Scientist: The target is a LysM peptidoglycan-binding domain-containing protein from Nocardiaceae, possibly just one domain of it: MSKKYKVVSGDTLSGLANRFYGDGSLFMVIAIPNDILNPDFIRVGQVLLIPGLSQKYRVTVGDTLSSVAEQFYGDCSMDALIAAANHLSVNDDLSFGQVLRIPDL

The binder is a nanobody, and both chains are numbered sequentially. It starts as: QVQLQESGGGLVQAGGSLRLSCAASGRTLSSYSVGWFRQAPGTEREFVAAITWRRGTTYYADSVKGRFTISIDKAKNTVYLQMNSLKPEDTAVYYCAAKLIGQREGYAAYWGQGTQVTVSS

In silico complex, binder last:
Amino acid sequence: MSKKYKVVSGDTLSGLANRFYGDGSLFMVIAIPNDILNPDFIRVGQVLLIPGLSQKYRVTVGDTLSSVAEQFYGDCSMDALIAAANHLSVNDDLSFGQVLRIPDL
Amino acid sequence: QVQLQESGGGLVQAGGSLRLSCAASGRTLSSYSVGWFRQAPGTEREFVAAITWRRGTTYYADSVKGRFTISIDKAKNTVYLQMNSLKPEDTAVYYCAAKLIGQREGYAAYWGQGTQVTVSS
């Protein structure tokens, strides 16, 4: 379940990722759905959508990041969001049985 | 795999206008921004402008605000840079680039081959 968060002084995307996900390296999971081109630039008062990360999906035969993105978002190019949530590159192959975190928007 | 092809560069007198085009192919770009960087001889490549594909959020370098406008035609998979009030200091090779939204500078991105813009005084 996603949440809205209003940026306050001192916030960074990495700090918010660390706060909400326990992992500051997941800042792109916040940046992508909020159209934040430069992750070092957010403004006080900006409202961010913070995706939930509790949803999981087990990879089956024939799955790709693109096909899973199409399944969950109706948009195969959202594969980059899934990749970010799982420390993958968009070009990575998936292994049968691999468990993916699926950002819940 | 994204392929980017620039067009529209050339020679123009100061005060004139050019429109650059960047045609994208290969995959859909909803999580990407597409934009322009430029590089003059002996300088580092500098950011000019970018637009996010899905929502159309725009970004501009201070040096071009008010003079350059970036836009997108999703049906043609093409990003445009309208350059008005050109100055000699705008002379550079202009590169189209697509990068993942939120990715830091210096990370892998897709780049075009560049188009020369020369502004004469």

Where does it sit?

Colleague: Across target helices bearing Met28, Ile32, Ser77 and Asp79, and the loop from Asp35 to Asp40. All structures and outcomes here are model predictions, untested by experiment.

Scientist: Which binds more strongly, the starting nanobody or a mutant with glycine in place of Leu100 and tyrosine in place of Ala109?

Colleague: The starting design, by a wide predicted margin. In CDR3, Leu100 rests against target Met28, while Ala109 has no steady partner. The mutant cannot be placed reliably, and either edit could be responsible.

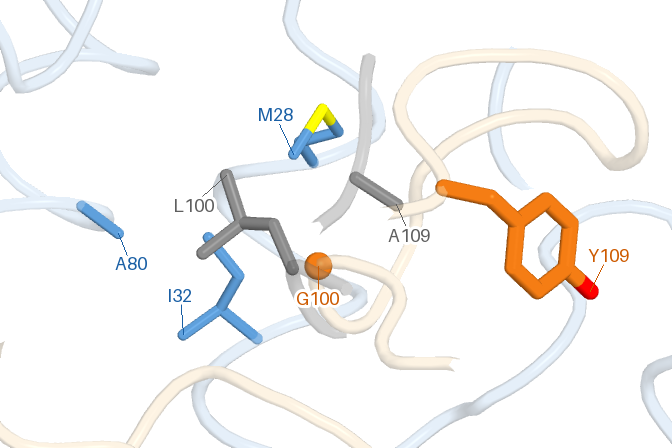
Glycine in place of Leu100 and tyrosine in place of Ala109 near target Met28, Ile32 and Ala80, with old side chains gray, new ones orange and target residues blue. Each close-up shows one of several predicted models, with close polar atoms joined by dashes; the text goes by what most predictions agree on, which may be fewer bonds.

Scientist: Does glycine in place of Leu100 gain affinity alone?

Colleague: No, predicted affinity falls sharply, again without a dependable pose. This design apparently needs leucine's hydrophobic contact with target Met28, or a less flexible loop than glycine gives.

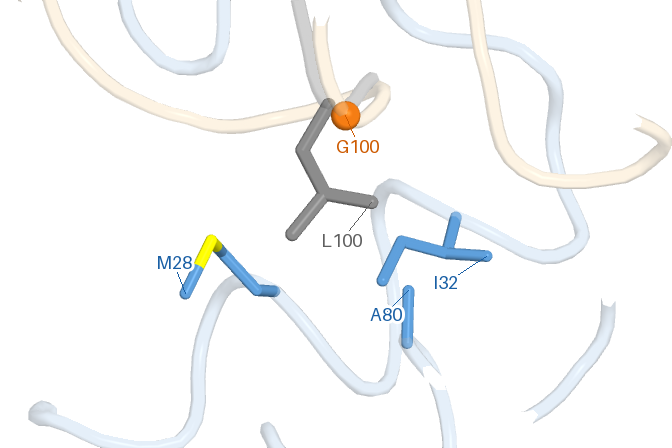
Glycine in place of Leu100, with target Met28, Ile32 and Ala80.

Scientist: Could threonine in place of Ser30, tryptophan in place of Ser31 and serine in place of Thr52 weaken the interaction?

Colleague: Unlikely; they are predicted to strengthen it, and this mutant becomes the incumbent. In CDR1, Ser31 only grazes the target, whereas tryptophan lies against Ile32, Ser77 and Met78 and hydrogen-bonds to Ser77. Thr30 gives up serine's bonds to target Asp75 and Ser77. In CDR2, Ser52 keeps the bond to target Asp35 and now touches Leu37. The large ring plausibly buries more surface, but no edit is isolated.

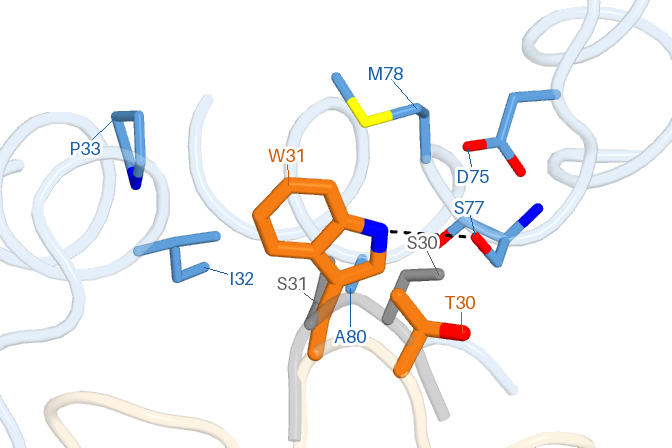
Tryptophan in place of Ser31 and threonine in place of Ser30, with target Ile32, Asp75, Ser77 and Met78.

Scientist: On that incumbent, is glycine in place of Leu100 with tryptophan in place of Tyr107 harmful or helpful?

Colleague: Helpful, the predictions suggest, so both are carried forward. Leucine's packing on target Met28 and Ala80 dwindles to a light touch. Trp107 brushes target Ser89 and Val90, where tyrosine has no steady contact, and binder Arg27 gains contact with target Cys76. That hardly explains the reversal: either Trp107 or the earlier edits may make glycine tolerable.

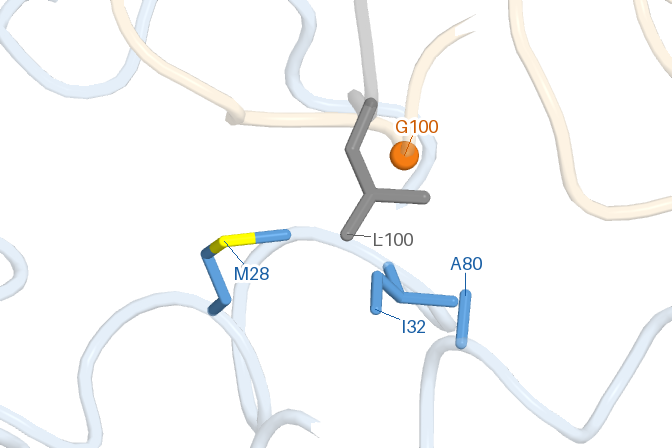
Glycine in place of Leu100, near target Met28, Ile32 and Ala80.

Scientist: How does threonine in place of Tyr59, with valine in place of Gln103, rank against the incumbent?

Colleague: The incumbent is predicted to bind far more strongly. Tyr59 in CDR2 covers target Leu37 and Asn38, but the shorter threonine reaches only Leu37. Gln103 lies against target Met28, while valine meets Asn38 instead. Binder Gly102 also loses its backbone bond to target Ile36, suggesting that CDR3 shifts.

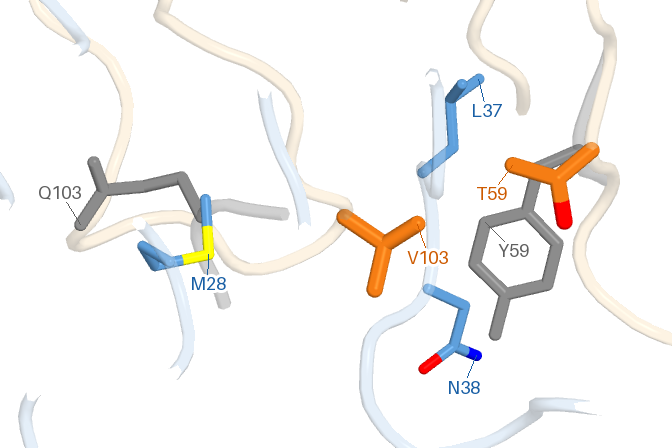
Threonine in place of Tyr59 and valine in place of Gln103, with target Met28, Leu37 and Asn38.

Scientist: Do arginine in place of Tyr32, serine in place of Gly100 and asparagine in place of Tyr110 raise affinity?

Colleague: No, computed affinity drops steeply. Tyr32 in CDR1 packs against target Ser77 and Ala80 and hydrogen-bonds to Asp79. Arginine forms a salt bridge with Asp79 and a bond to Ser77's backbone, but loses the packing. Ser100 only skims the target, and Asn110 loses a faint touch on target Asn91. Even a new charge pair apparently cannot offset the combined losses.

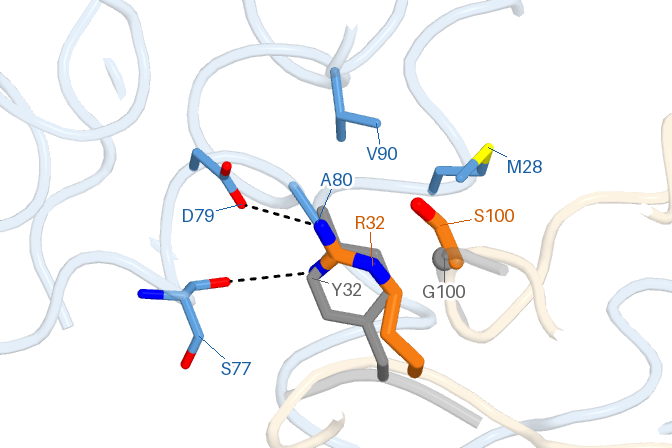
Arginine in place of Tyr32 and serine in place of Gly100, with target Met28, Ser77, Asp79 and Ala80.

Scientist: Could glycine in place of Arg55 weaken binding?

Colleague: Yes, the prediction is that it does. This CDR2 arginine lies against target Asp35, which glycine scarcely reaches. A long, positive side chain probably suits that acidic spot.

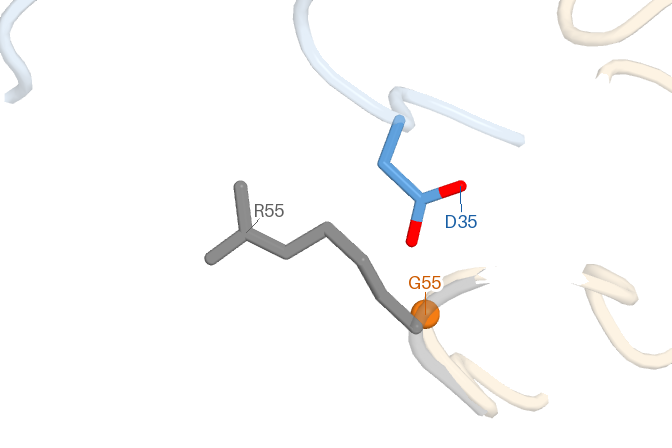
Glycine in place of Arg55, beside target Asp35.

Scientist: Is tyrosine in place of Arg27, with asparagine in place of Tyr59, harmful or helpful?

Colleague: Very harmful, as modelled, and the pose becomes uncertain. Arg27 in CDR1 forms a salt bridge with target Asp79 and bonds to Cys76's backbone. Tyrosine lacks that charge, and asparagine lacks the ring that covers target Leu37 and Asn38. Either loss could matter.

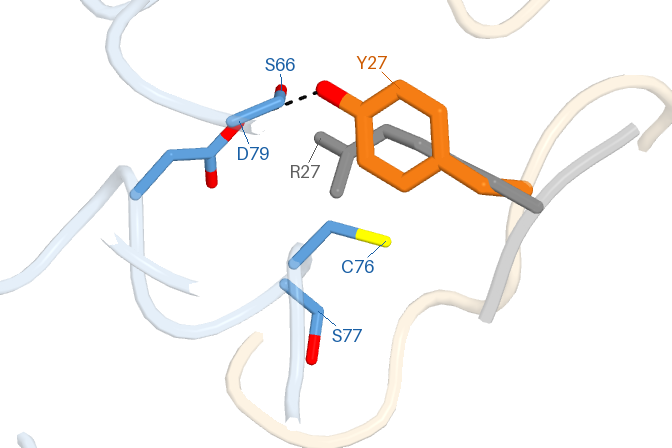
Tyrosine in place of Arg27, with target Cys76, Ser77 and Asp79.

Scientist: Which is stronger, the incumbent or a mutant with tyrosine in place of Arg27 and alanine in place of Gly102?

Colleague: The incumbent, by far, in the predictions; the mutant has no trustworthy pose. Besides removing the charge facing target Asp79, it adds a methyl where CDR3 bonds backbone to backbone with target Ile36. This pair cannot separate those effects.

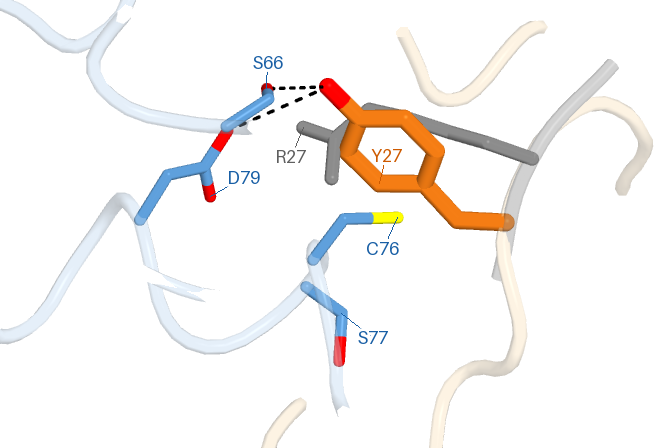
Tyrosine in place of Arg27, near target Ser66, Cys76, Ser77 and Asp79.

Scientist: Is there an affinity gain from phenylalanine in place of Trp31, glutamine in place of Tyr32 and leucine in place of Tyr59?

Colleague: No, a large loss is predicted, with no clear placement. Trp31 covers target Pro33, Ser77 and Met78, Tyr32 covers Ser77 and Ala80, and Tyr59 covers Leu37 and Asn38. Shrinking or removing these rings together may leave too little matching surface.

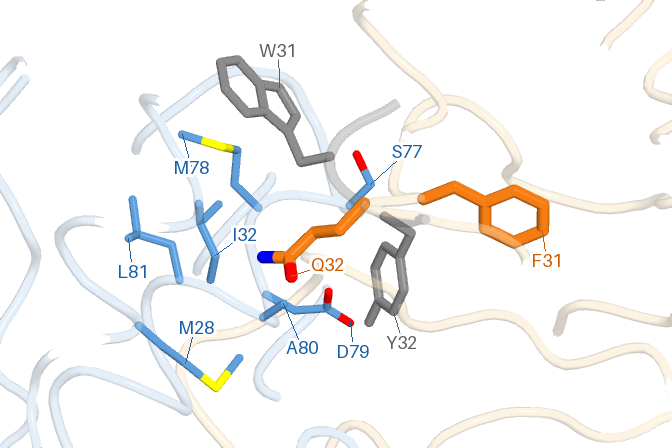
Glutamine in place of Tyr32 and phenylalanine in place of Trp31, overlaid on the incumbent's pose near target Ser77, Met78, Asp79 and Ala80.

Scientist: Could tyrosine in place of Ala109 weaken the interaction?

Colleague: Unlikely; predicted binding improves, making this the incumbent. Alanine offers a backbone bond to target Asn91, which tyrosine trades for packing against Val90. Covering that hydrophobic side chain with a ring seems to be worth more, even though binder Trp31 loses contact with target Pro33.

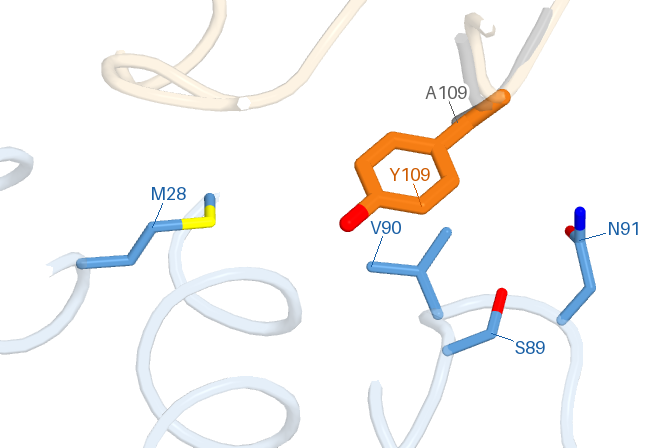
Tyrosine in place of Ala109, with target Ser89, Val90 and Asn91.

Scientist: Is asparagine in place of Gly102 harmful or helpful?

Colleague: Severely harmful, by prediction, leaving no credible pose. Glycine's backbone bond to target Ile36 may require a close approach, or a loop shape, that a side chain disrupts.

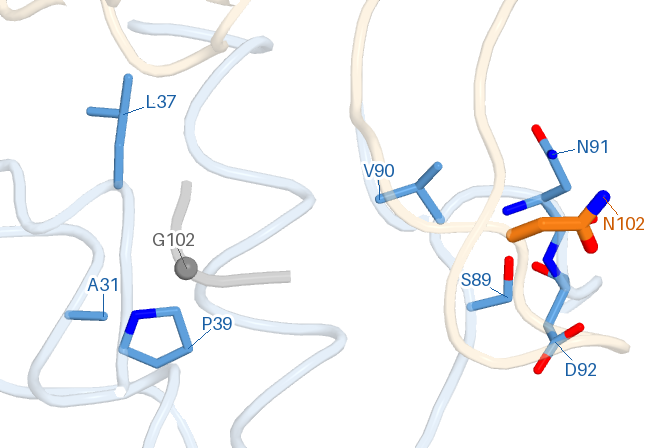
Asparagine in place of Gly102, overlaid on the incumbent's pose with target Leu37, Pro39 and Val90.

Scientist: How does alanine in place of Gly102 rank against the incumbent?

Colleague: The incumbent is expected to bind much more strongly, and again the mutant finds no reliable position. Even a methyl seems too much at the contact with target Ile36, so asparagine's polarity is unlikely to be the whole problem.

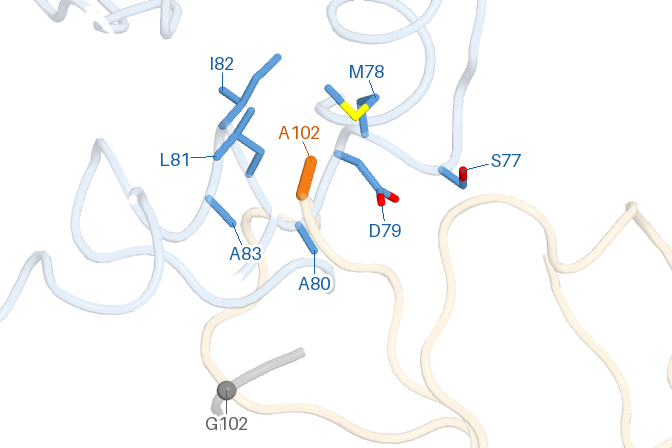
Alanine in place of Gly102, overlaid on the incumbent's pose with target Ser77, Met78, Asp79 and Ala80.

Scientist: Do serine in place of Thr30, glycine in place of Trp31 and aspartate in place of Tyr109 improve affinity?

Colleague: No, predicted affinity is far lower, and the pose is unresolved. Thr30 bonds to target Ser77 through its backbone, which serine could also do. Likelier causes are losing the ring over target Ser77 and Met78, and putting a charge where tyrosine covers Val90.

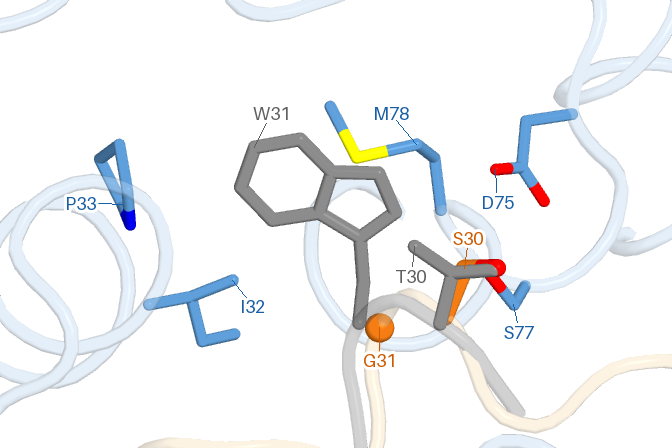
Glycine in place of Trp31 and serine in place of Thr30, overlaid on the incumbent's pose near target Asp75, Ser77 and Met78.

Scientist: Could serine in place of Trp31, threonine in place of Ser52 and tyrosine in place of Arg104 weaken binding?

Colleague: Yes, greatly, according to the predictions, which give no firm pose. The first two restore starting residues, removing the ring on target Met78 but keeping a hydroxyl that could bond to Asp35. Arg104 in CDR3 lies against target Phe27 and Pro39 and pairs with Asp40, a salt bridge tyrosine cannot make. The blame may be shared.

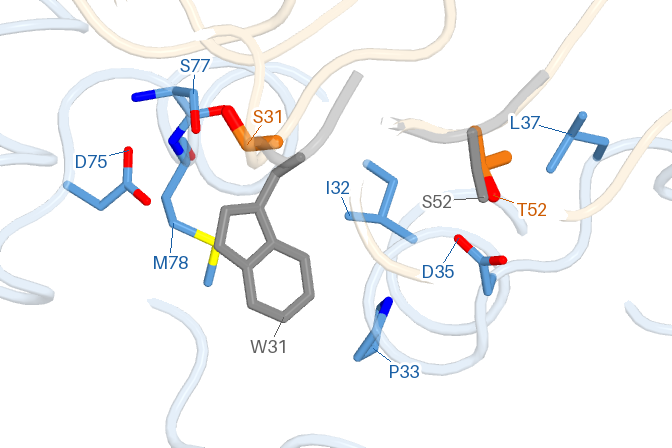
Serine in place of Trp31 and threonine in place of Ser52, overlaid on the incumbent's pose near target Asp35, Leu37, Ser77 and Met78.

Scientist: Is phenylalanine in place of Tyr32 harmful or helpful?

Colleague: Harmful, it appears from the modelling. The ring still packs against target Ser77 and Ala80, and adds Val90, but the hydrogen bond to Asp79 goes with the hydroxyl. Binder Thr30 and Trp31 also lose their backbone bonds to target Ser77, so that hydroxyl may help position CDR1.

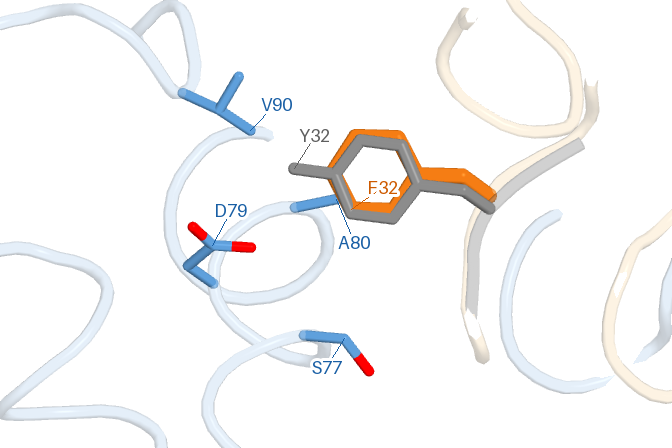
Phenylalanine in place of Tyr32, with target Ser77, Asp79, Ala80 and Val90.

Scientist: Which binds more strongly, the incumbent or a mutant with serine in place of Thr57?

Colleague: Neither; they are predicted to be about equivalent, so threonine stays. Serine keeps this CDR2 position's hydrogen bond to target Asp35 but loses the packing on Leu37. The methyl seems dispensable.

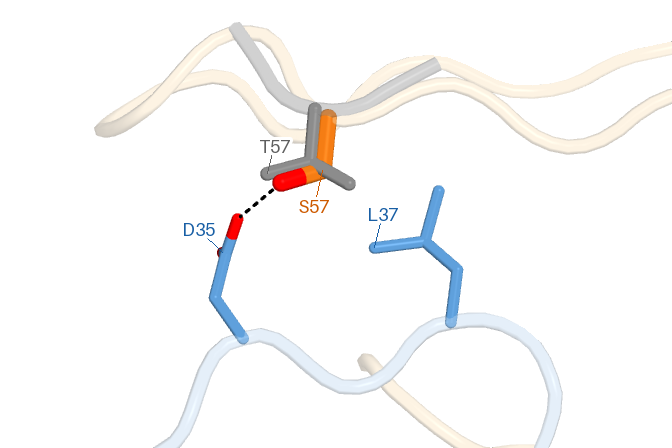
Serine in place of Thr57, with target Asp35 and Leu37.

Scientist: Do glutamate in place of Tyr32, glycine in place of Ala50 and threonine in place of Gly102 gain affinity?

Colleague: No, computed affinity falls heavily, with no convincing pose. Glutamate could repel target Asp79, to which tyrosine bonds, while Ala50 only grazes target Leu37. Threonine at the Ile36 contact might suffice to explain the loss, given how alanine and asparagine fare there.

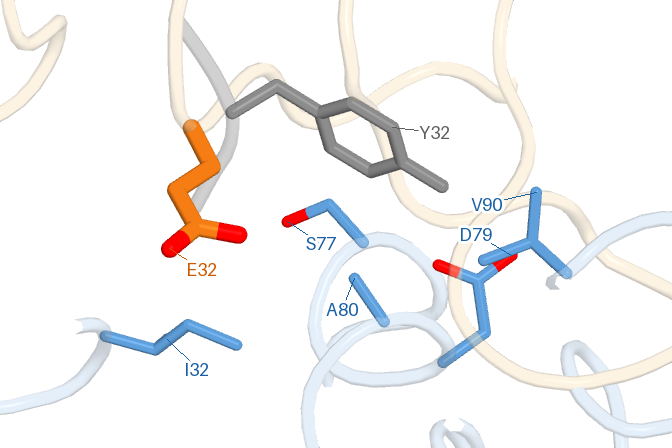
Glutamate in place of Tyr32, overlaid on the incumbent's pose near target Ser77, Asp79 and Ala80.

Scientist: Which design is best overall?

Colleague: The incumbent, which has a confidently modelled interface and is predicted to bind far better than the start. It carries Thr30, Trp31, Ser52, Gly100, Trp107 and Tyr109: QVQLQESGGGLVQAGGSLRLSCAASGRTLTWYSVGWFRQAPGTEREFVAAISWRRGTTYYADSVKGRFTISIDKAKNTVYLQMNSLKPEDTAVYYCAAKGIGQREGWAYYWGQGTQVTVSS

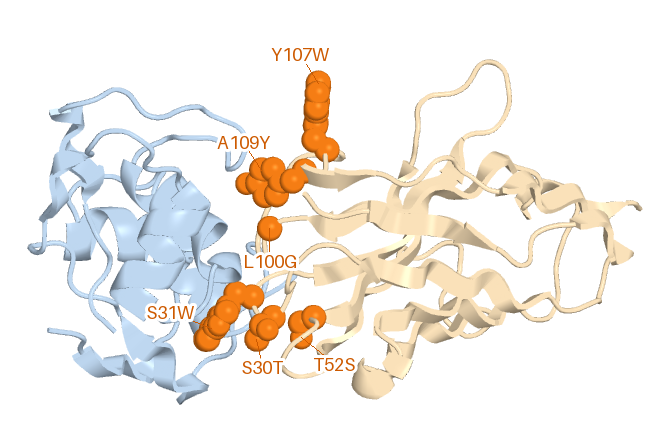
The whole final complex, target pale blue and binder pale orange, with side chains that differ from the start as orange spheres.

Scientist: So what does this target want from a binder?

Colleague: The predictions favor aromatic cover with polar partners for its aspartates. Single edits support glycine at binder position 102 against target Ile36, Tyr32 with its hydroxyl on target Asp79, Arg55 over target Asp35, and Tyr109 on target Val90. Either threonine or serine serves at binder position 57.

Combined edits suggest, less certainly, keeping Trp31 on target Ser77 and Met78, Tyr59 on target Leu37 and Asn38, and Arg27 and Arg104 paired with target Asp79 and Asp40.

The predictions argue against a side chain at binder position 102, shrinking the contacting rings, or stripping the arginines' charge. Glycine at position 100 depends on context, so judge it in the design that will carry it.